The target is phosphoglycolate phosphatase from Acidobacteriota.

Target sequence: MIFRAAVFDLDGTLLDSYAGIHDALSDVLAHFERPTVTIAEARRLVGHGLEALIAKVLPEELREEGVRRFRFRYKVNAPTLTTLMPGAELVVSELWRRGVRLAIASNKPAVFSRQLLAGFGLAELFTFIGGPDLGYREKPDPSMVLAALQAIRASPAETLFVGDMTVDVATARAAGLPIAVVPEGSSTREELEALRPDYLLSALTDVLGLFDEPGGREPGGGGGGGGGGGGAGTPLPGA

Starting nanobody, numbered sequentially along the chain: DVQLVESGGGLVQPGGSLRLSCAASESFFSRKIMAWYRQGPGEQRELVAVIFPSGFTNYADSVKGRFTISRDNAKNMVYLLMSNLRPEDTAVYYCNRARGRPWGQGTQVTVSS

Here is the predicted structure of the unmutated complex.
């Protein structure tokens, strides 16, 4: 199978964004005089969209103001608190150099995704930067990924989804894409292995081998069940 | 307005060196991935080298180890140092950002004995 396109998740896949999310969440909690959370706790809350994140830590009557406050703080501080995941520059630039078409499908609002990617110079490499604020239903609903495929003019069979969460596996399957998962994001290796992804990568940079000429798919990437470290930490809606 | 000015091309013998320069406006250059492309006779334009705002670089396999891309953010300049030039490096060289338009006029590099 020769892939000609890639759809990437952001948080935990291309962006190490947890410090910025934790900062904005901590600001909200402090404003409403609620207990803080650790960065590890905040990490477990990532992946299901901003409204879901706030709903986990605030009662309903405070959520609208909480979302507005989070957006303000995140817009200001996330650019200095967000870094690229190891290998992201190499992977994205090399795929682009090879003529691979690139898109983003993330439950992060597209306005923040575009801002952060622009800060790294990456935004214009992606034909499509999706998010729920553009009217797409959140992952695991496939609608955002299907819109990405249309924008990059690629069939599902030619397109690899690259993510770090169990929700990415579910999304890729709902959209009919092969799925590659990377470690060190929001879901544990054990959780990802249990879902038998088409490819379980040791590092983000291993994705490049899947785009090589004949036999470009890495051996042992797909369908591997079996033990890995870490808990069954699906990112949770709410607290 | 966007202005791209490539310079530094010329005729050089095999094994020789050239340094290409690209001047761009601040709005075109600032916080963008910049790249050098080339188009040989009868060929499609190909990406040769890329440089990120961070300084991270990546190269086409055909030029790795021979070409070096660099940038001067204060002057809005991108450079391509080409060494150990070969006849197959003969092309018009263009500077641009990723997916950028318009293209400049380019600068001709001719490697001939």
């Amino acid at each position: 199978m020769i892939f000609r396109a890639a759809v990437f998740d952001l948080d935990g896949t291309l962006l190490d964004s947890y410090a910025g999310i934790h900062d904005a969440l901590s600001d909200v909690l402090a404003h409403f005089e609620r207990p803080t959370v650790t960065i590890a706790e905040a990490r477990r809350l990532v992946g299901h969209g901003l409204e879901a994140l706030i709903a986990k830590v605030l009662p309903e009557e405070l959520r609208e103001e909480g979302v507005r406050r989070f957006r303000f703080r995140y817009k200001v501080n996330a650019p200095t608190l967000t870094t690229l995941m190891p290998g992201a520059e190499l992977v994205v630039s090399e795929l682009w150099r090879r003529g691979v078409r690139l898109a983003i499908a993330s439950n992060k609002p597209a306005v923040f995704s575009r801002q952060l990617l622009a800060g790294f110079g990456l935004a214009e490499l992606f034909t499509f930067i999706g998010g729920p604020d553009l009217g797409y239903r959140e992952k695991p609903d496939p609608s955002m990924v299907l819109a990405a495929l249309q924008a990059i003019r690629a069939s599902p069979a030619e397109t690899l989804f690259v993510g770090d969460m169990t929700v990415d596996v579910a999304t890729a399957r709902a959209a009919g894409l092969p799925i590659a998962v990377v470690p060190e994001g929001s879901s544990t290796r054990e959780e990802l292995e249990a879902l038998r992804p088409d490819y379980l990568l040791s590092a983000l940079t291993d994705v490049l081998g899947l785009f090589d000429e004949p036999g470009g798919r890495e051996p042992g990437g797909g369908g591997g069940g079996g033990g890995g470290g870490g808990g069954a930490g699906t990112p949770l809606p709410g607290a | 307005d966007v202005q791209l000015v490539e310079s530094g091309g010329g005729l050089v013998q095999p094994g020789g060196s050239l340094r290409l320069s690209c001047a761009a406006s601040e709005s075109f250059f600032s916080r963008k991935i910049m790249a050098w492309y080339r188009q040989g006779p009868g060929e499609q334009r190909e990406l040769v080298a890329v440089i990120f705002p961070s300084g991270f670089t990546n190269y086409a396999d055909s030029v790795k180890g021979r070409f070096t891309i660099s940038r001067d953010n204060a002057k809005n300049m991108v450079y391509l140092l080409m060494s150990n030039l070969r006849p197959e490096d003969t092309a018009v060289y263009y500077c641009n950002r990723a997916r950028g338009r318009p293209w400049g006029q380019g600068t001709q590099v001719t490697v001939s004995s």

All structures and outcomes here are computed predictions, and none has been tested experimentally.

## Trial 1

Problem: Would you call F28N+K32S+A98P a predicted gain or loss for binding?

Solution: Seemingly a large loss, with no reliable pose. Binder A98, in CDR3, originally packs against target W96, while in CDR1, K32 only grazes target E124 and F28 makes no lasting contact. These modest contacts don't explain the collapse.

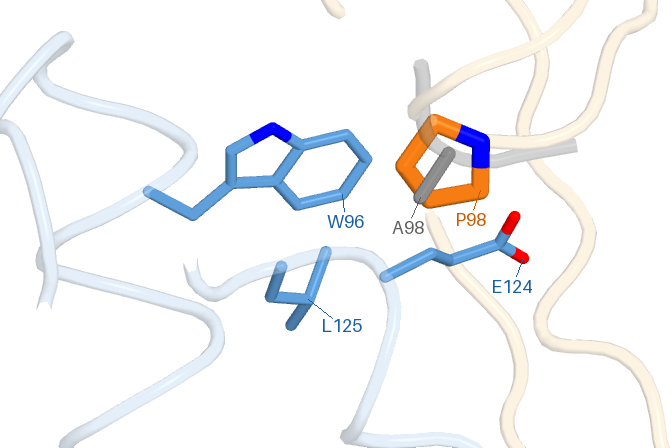
A98P on the earlier pose near target W96, E124 and L125, with the old side chain gray, the new orange and the target blue. In every panel, a dashed line is a polar contact in that particular model; the text counts only contacts that most of the models share.

## Trial 2

Problem: What is A98G+R99D predicted to do to binding?

Solution: It weakens it greatly, leaving no dependable pose. Glycine removes the methyl group resting on target W96. Binder R99 packs on target L125 and hydrogen-bonds to T127, and aspartate may be too short for that, besides bringing negative charge near target E124.

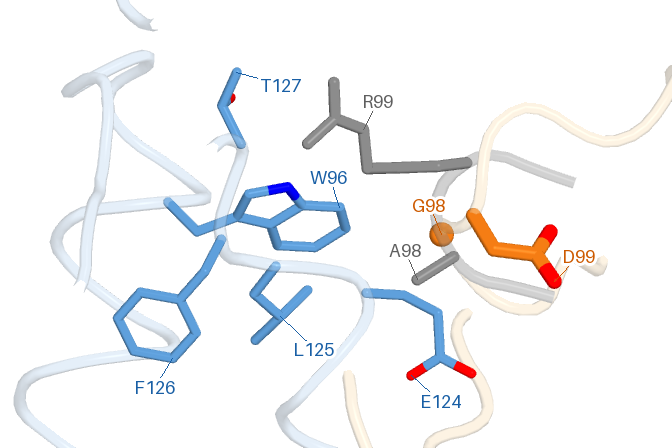
A98G+R99D beside target W96, E124, L125 and T127.

## Trial 3

Problem: Hypothetically, would K32S+A98P make the modelled binding worse or better?

Solution: Worse, and the pose shifts. Binder P98 reaches both W96 and L125 on the target, but S32 loses the lysine's faint contact with target E124. Giving up a positive charge near that acid might outweigh the extra packing.

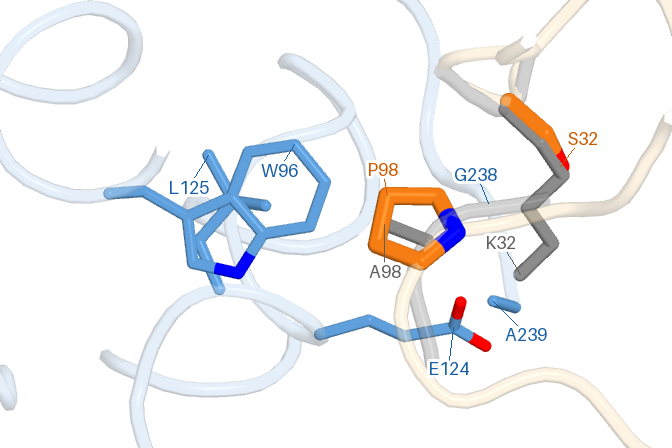
K32S+A98P near target W96, E124 and L125, with the old binder on the new pose.

## Trial 4

Problem: Should I expect N58S+A98Y to boost binding?

Solution: No, expect a steep decline, with no convincing pose. Binder N58, in CDR2, hydrogen-bonds to the target's helical S93 and E94, which a shorter serine may not reach. Tyrosine may also be too bulky for alanine's place against target W96.

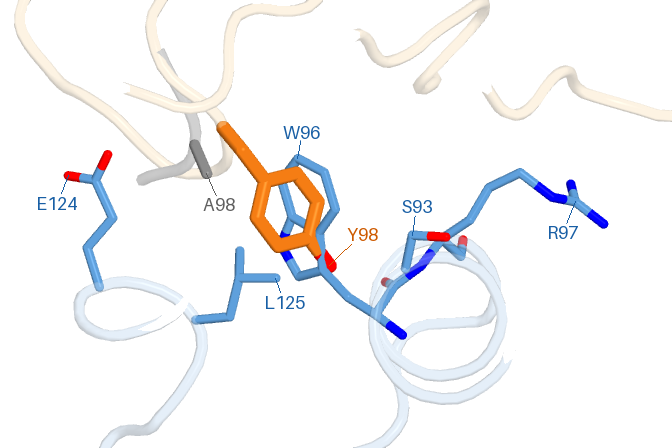
A98Y on the earlier pose near target S93, W96 and L125.

## Trial 5

Problem: True or false: P53S+Y59H+R99G changes predicted binding very little.

Solution: False; it deteriorates sharply, and no clear pose emerges. In CDR2, P53 packs on target F120 and G121, while Y59 only brushes target R97. Serine gives up proline's rigid, nonpolar ring, and glycine removes the binder arginine that reaches target L125 and T127. Either could be costly.

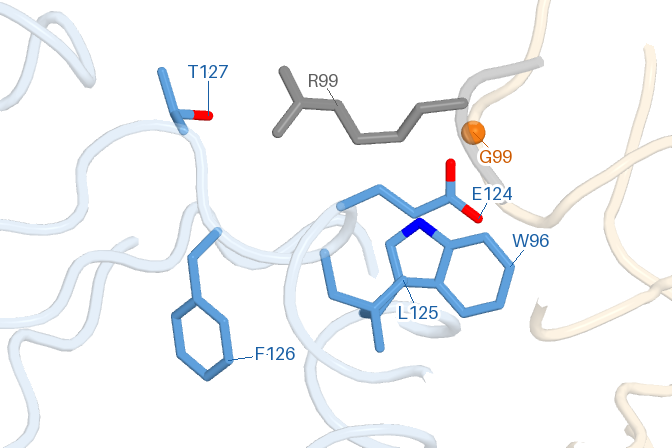
R99G on the earlier pose near target E124, L125 and T127.

## Trial 6

Problem: In your view, is R97N+A98L a predicted gain or loss?

Solution: Apparently a heavy loss, without a trustworthy pose. Binder R97, in CDR3, forms a salt bridge with target E124 that neutral asparagine cannot reproduce. Leucine may also crowd target W96.

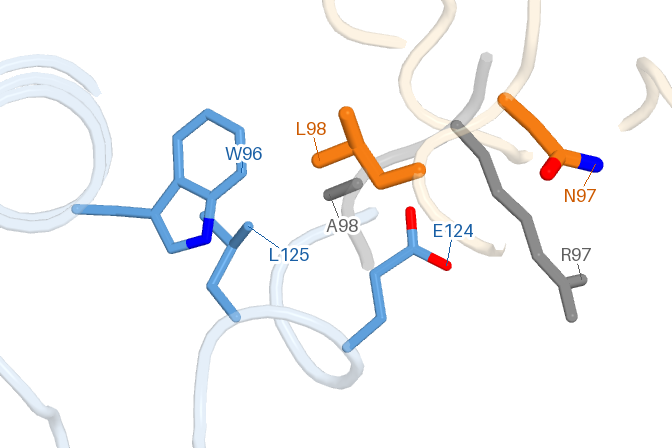
R97N+A98L beside target W96, E124 and L125.

## Trial 7

Problem: What does F28N+I33A+A98P do to modelled binding?

Solution: It strengthens it greatly, and this variant becomes the current lead. Binder P98 packs on target W96 and L125. In CDR1, I33 touched target G121, L122 and L125, whereas A33 keeps only G121. Binder F52 gains target G121 and L125 while leaving E89, and the binder's Y59 gains a backbone hydrogen bond to target R97. Position 28 still makes no lasting contact.

Trimming residue 33 plausibly lets the F52 and P98 rings settle onto this nonpolar patch. Trial 1 also had F28N+A98P, so the accompanying change matters: I33A here, K32S there.

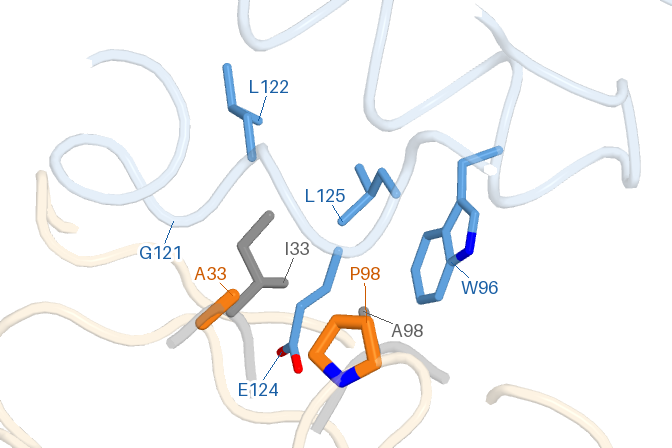
I33A+A98P beside target W96, G121, L122 and L125.

## Trial 8

Problem: Would Y59W+P98L make predicted binding worse or better than the current lead's?

Solution: Much worse, with no reliable pose. Leucine is nonpolar too, but lacks the compact, backbone-restraining ring that sits on target W96 and L125. The larger tryptophan could also disturb binder position 59's backbone hydrogen bond to target R97.

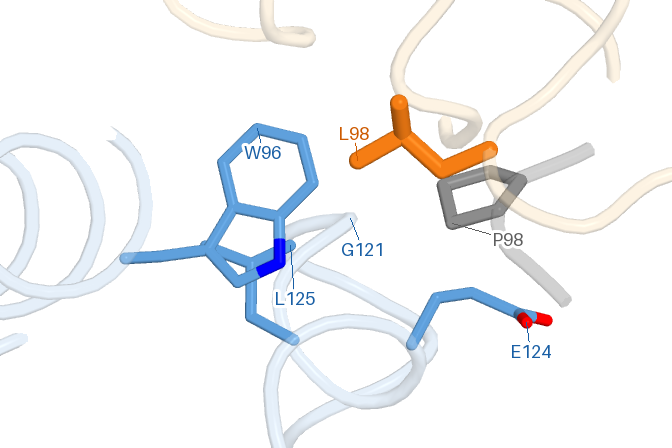
P98L beside target W96, E124 and L125.

## Trial 9

Problem: Should I expect a binding boost from A33F+S54L+P98H?

Solution: No, a large drop is likely, and the model finds no firm pose. Phenylalanine and histidine add bulk where binder A33 meets target G121 and P98 meets target W96 and L125. In CDR2, leucine cannot replace S54's hydrogen bond to target E89. Any of these could be responsible.

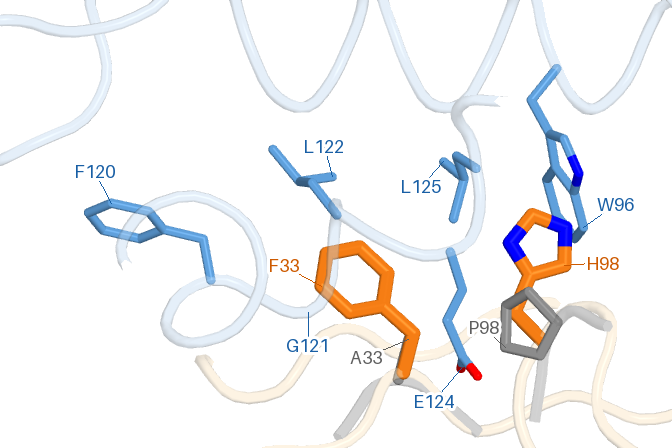
A33F+P98H on the earlier pose near target W96, G121 and L125.

## Trial 10

Problem: True or false: P53W+F56I+R97Y leaves predicted binding about the same.

Solution: False; it falls steeply, with no credible pose. Tryptophan may not fit proline's spot against target F120 and G121. Isoleucine replaces the flat CDR2 ring lying on target E89 and L90, and tyrosine cannot form the salt bridge to target E124.

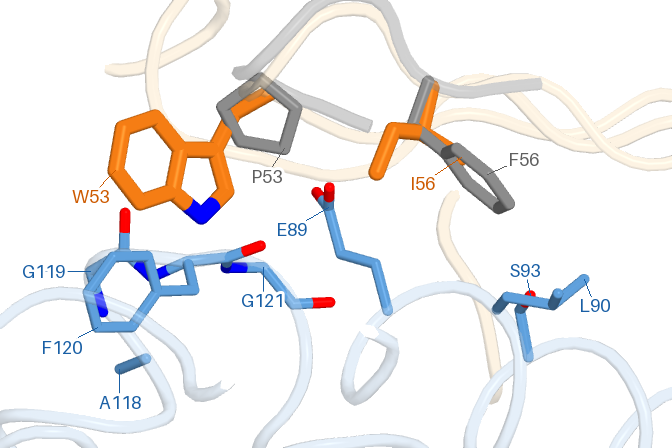
P53W+F56I on the earlier pose near target E89, L90, F120 and G121.

## Trial 11

Problem: Would you judge R31K+Y59K a predicted gain or loss?

Solution: Seemingly a gain, and both substitutions join the current lead. The pose shifts. In CDR1, K31 skims target A118, G119 and G121 just as arginine did, while K59 only grazes target R97, without the earlier backbone hydrogen bond. These contacts don't explain the improvement.

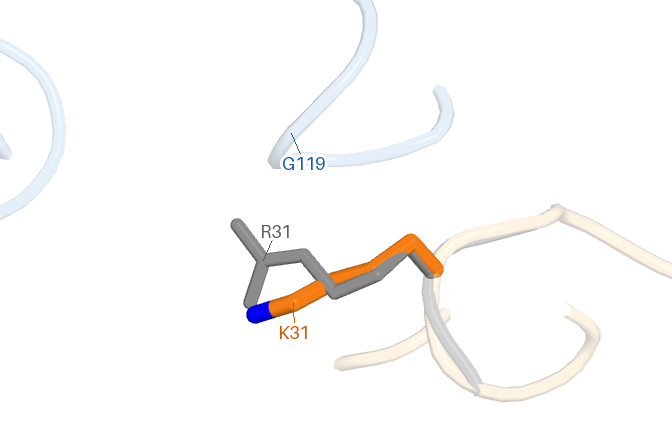
R31K near target G119, with the old binder on the new pose.

## Trial 12

Problem: What is K31L+P53V expected to do to binding?

Solution: It weakens it severely, and no dependable pose remains. Leucine removes a charge at the interface's edge, near target G119. Valine is close to proline in size, so if position 53 is responsible, the ring's shape or rigidity probably matters against target F120 and G121.

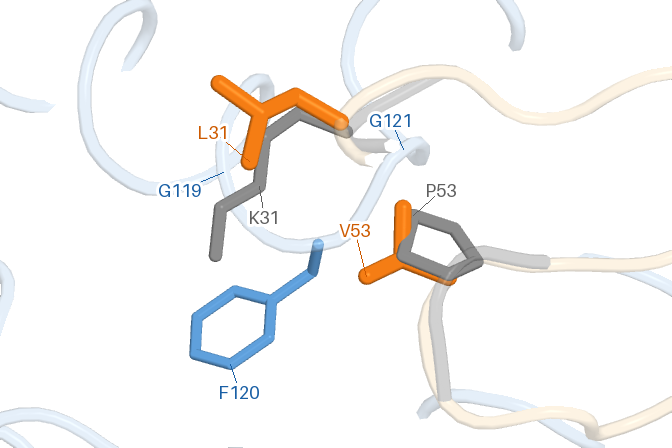
K31L+P53V on the earlier pose near target G119, F120 and G121.

## Trial 13

Problem: Hypothetically, would K31R+P98A leave modelled binding worse or better?

Solution: Worse, with a shifted pose. Both substitutions restore starting residues. Binder R31 makes the same light contacts as lysine, while A98 keeps target W96 but loses L125. That suggests proline's wider packing is useful, though the two changes aren't separated.

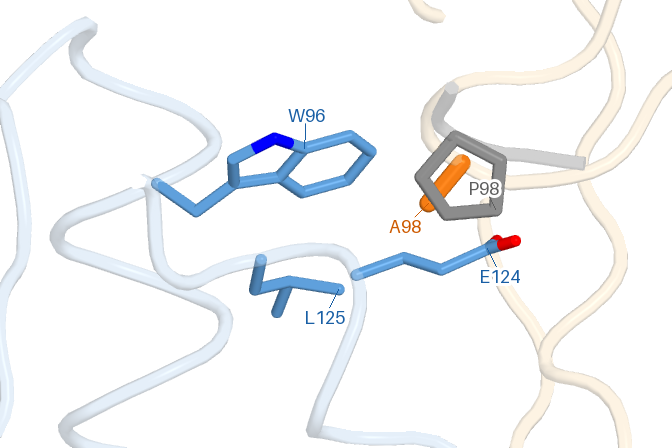
P98A beside target W96, E124 and L125.

## Trial 14

Problem: Should I expect T57L+R97A to improve binding?

Solution: No, expect a large decline. Binder A97 hardly reaches target E124, so the salt bridge disappears. The pose shifts, and binder R99 also stops packing on that glutamate. CDR2 position 57 makes no lasting contact before or after, making the missing arginine the likelier cause.

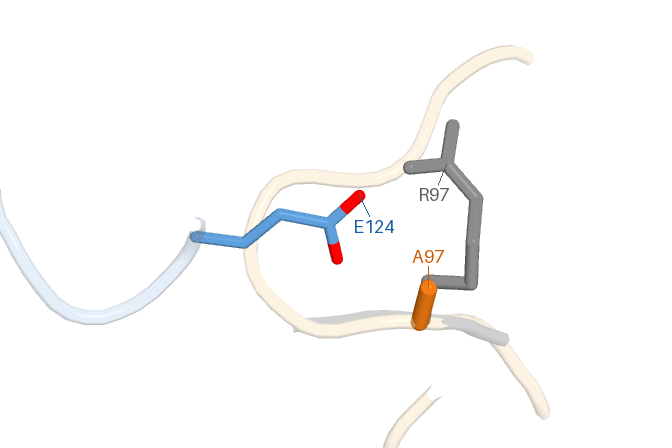
R97A beside target E124.

## Trial 15

Problem: True or false: F56W+N58D+R97K has little effect on predicted binding.

Solution: False; it deteriorates badly, and the nanobody adopts a different pose. Binder W56 and D58 leave target E89, L90, S93 and E94. Instead, W56 packs on target K75, while D58 forms a salt bridge with K75 and touches F72. Binder K97 keeps its charge but holds no target contact. Repulsion between D58 and target E94 may disfavor the original site.

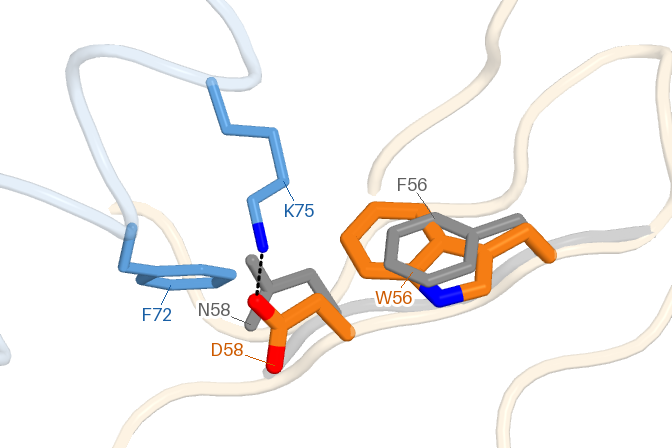
F56W+N58D near target F72 and K75, with the old binder on the new pose.

## Trial 16

Problem: As you see it, is A33T+G55V a predicted gain or loss?

Solution: It looks like a loss. Binder T33 still packs on target G121 and adds a hydrogen bond to its backbone, but the pose shifts and binder F52 loses G121. Binder P98 gains target E124, while binder K64 comes close to the like-charged target R97. Threonine may crowd F52, or valine may strain CDR2, although position 55 makes no lasting contact either way.

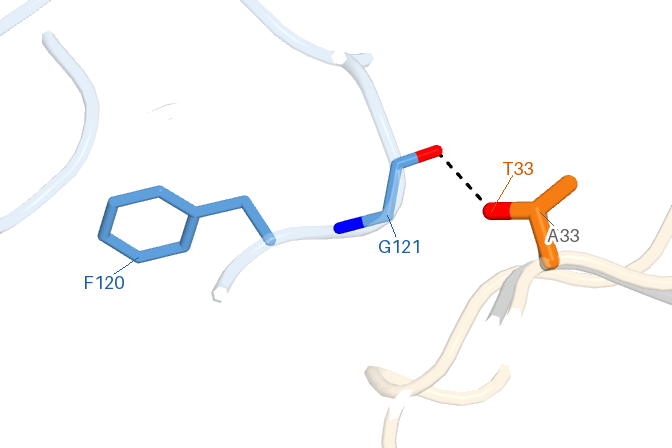
A33T beside target F120 and G121.

## What this target wants

The best design comes from trial 11. It carries F28N+R31K+I33A+Y59K+A98P and is predicted to bind far better than the start, with a confidently modelled interface.

Final sequence: DVQLVESGGGLVQPGGSLRLSCAASESNFSKKAMAWYRQGPGEQRELVAVIFPSGFTNKADSVKGRFTISRDNAKNMVYLLMSNLRPEDTAVYYCNRPRGRPWGQGTQVTVSS

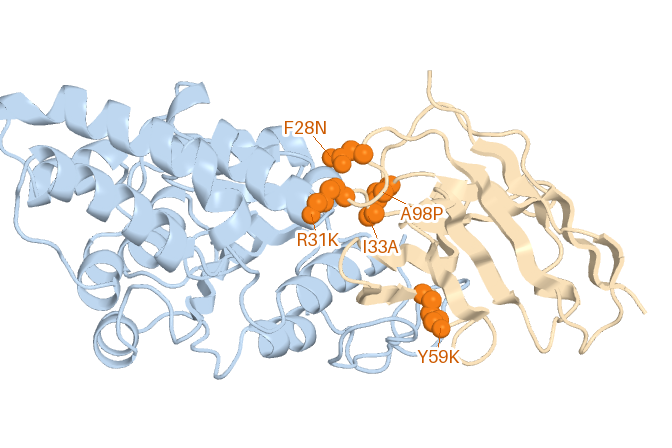
The final complex, with the target pale blue, the binder pale orange and the substituted side chains as orange spheres.

The predictions favor close nonpolar packing on the target's W96, L122 and L125 and the neighboring loop residue G121. Binder L47, V50 and a compact P98 cover W96, while aromatic F52 lies across target S93, G121, L122 and L125. A small alanine at binder position 33 appears to leave room for this. Binder P53 fits against target F120 and G121, and aromatic F56 against E89 and L90.

Around that core, the models favor matched polar partners. Binder R97 forms a salt bridge with target E124, and binder R99 hydrogen-bonds to E124's backbone and to T127. Binder S54 hydrogen-bonds to target E89, and N58 to S93 and E94. The binder's framework D61 pairs with target R97. The best design also has lysines at binder positions 31 and 59, though their contribution is unexplained.

The predictions argue against bulky residues at binder positions 33 and 98, and against replacing the binder's P53, N58, R97 or R99. Every trial combines substitutions, so these preferences are inferred from patterns. An added hydrogen bond or salt bridge does not guarantee better predicted binding when the surrounding fit suffers.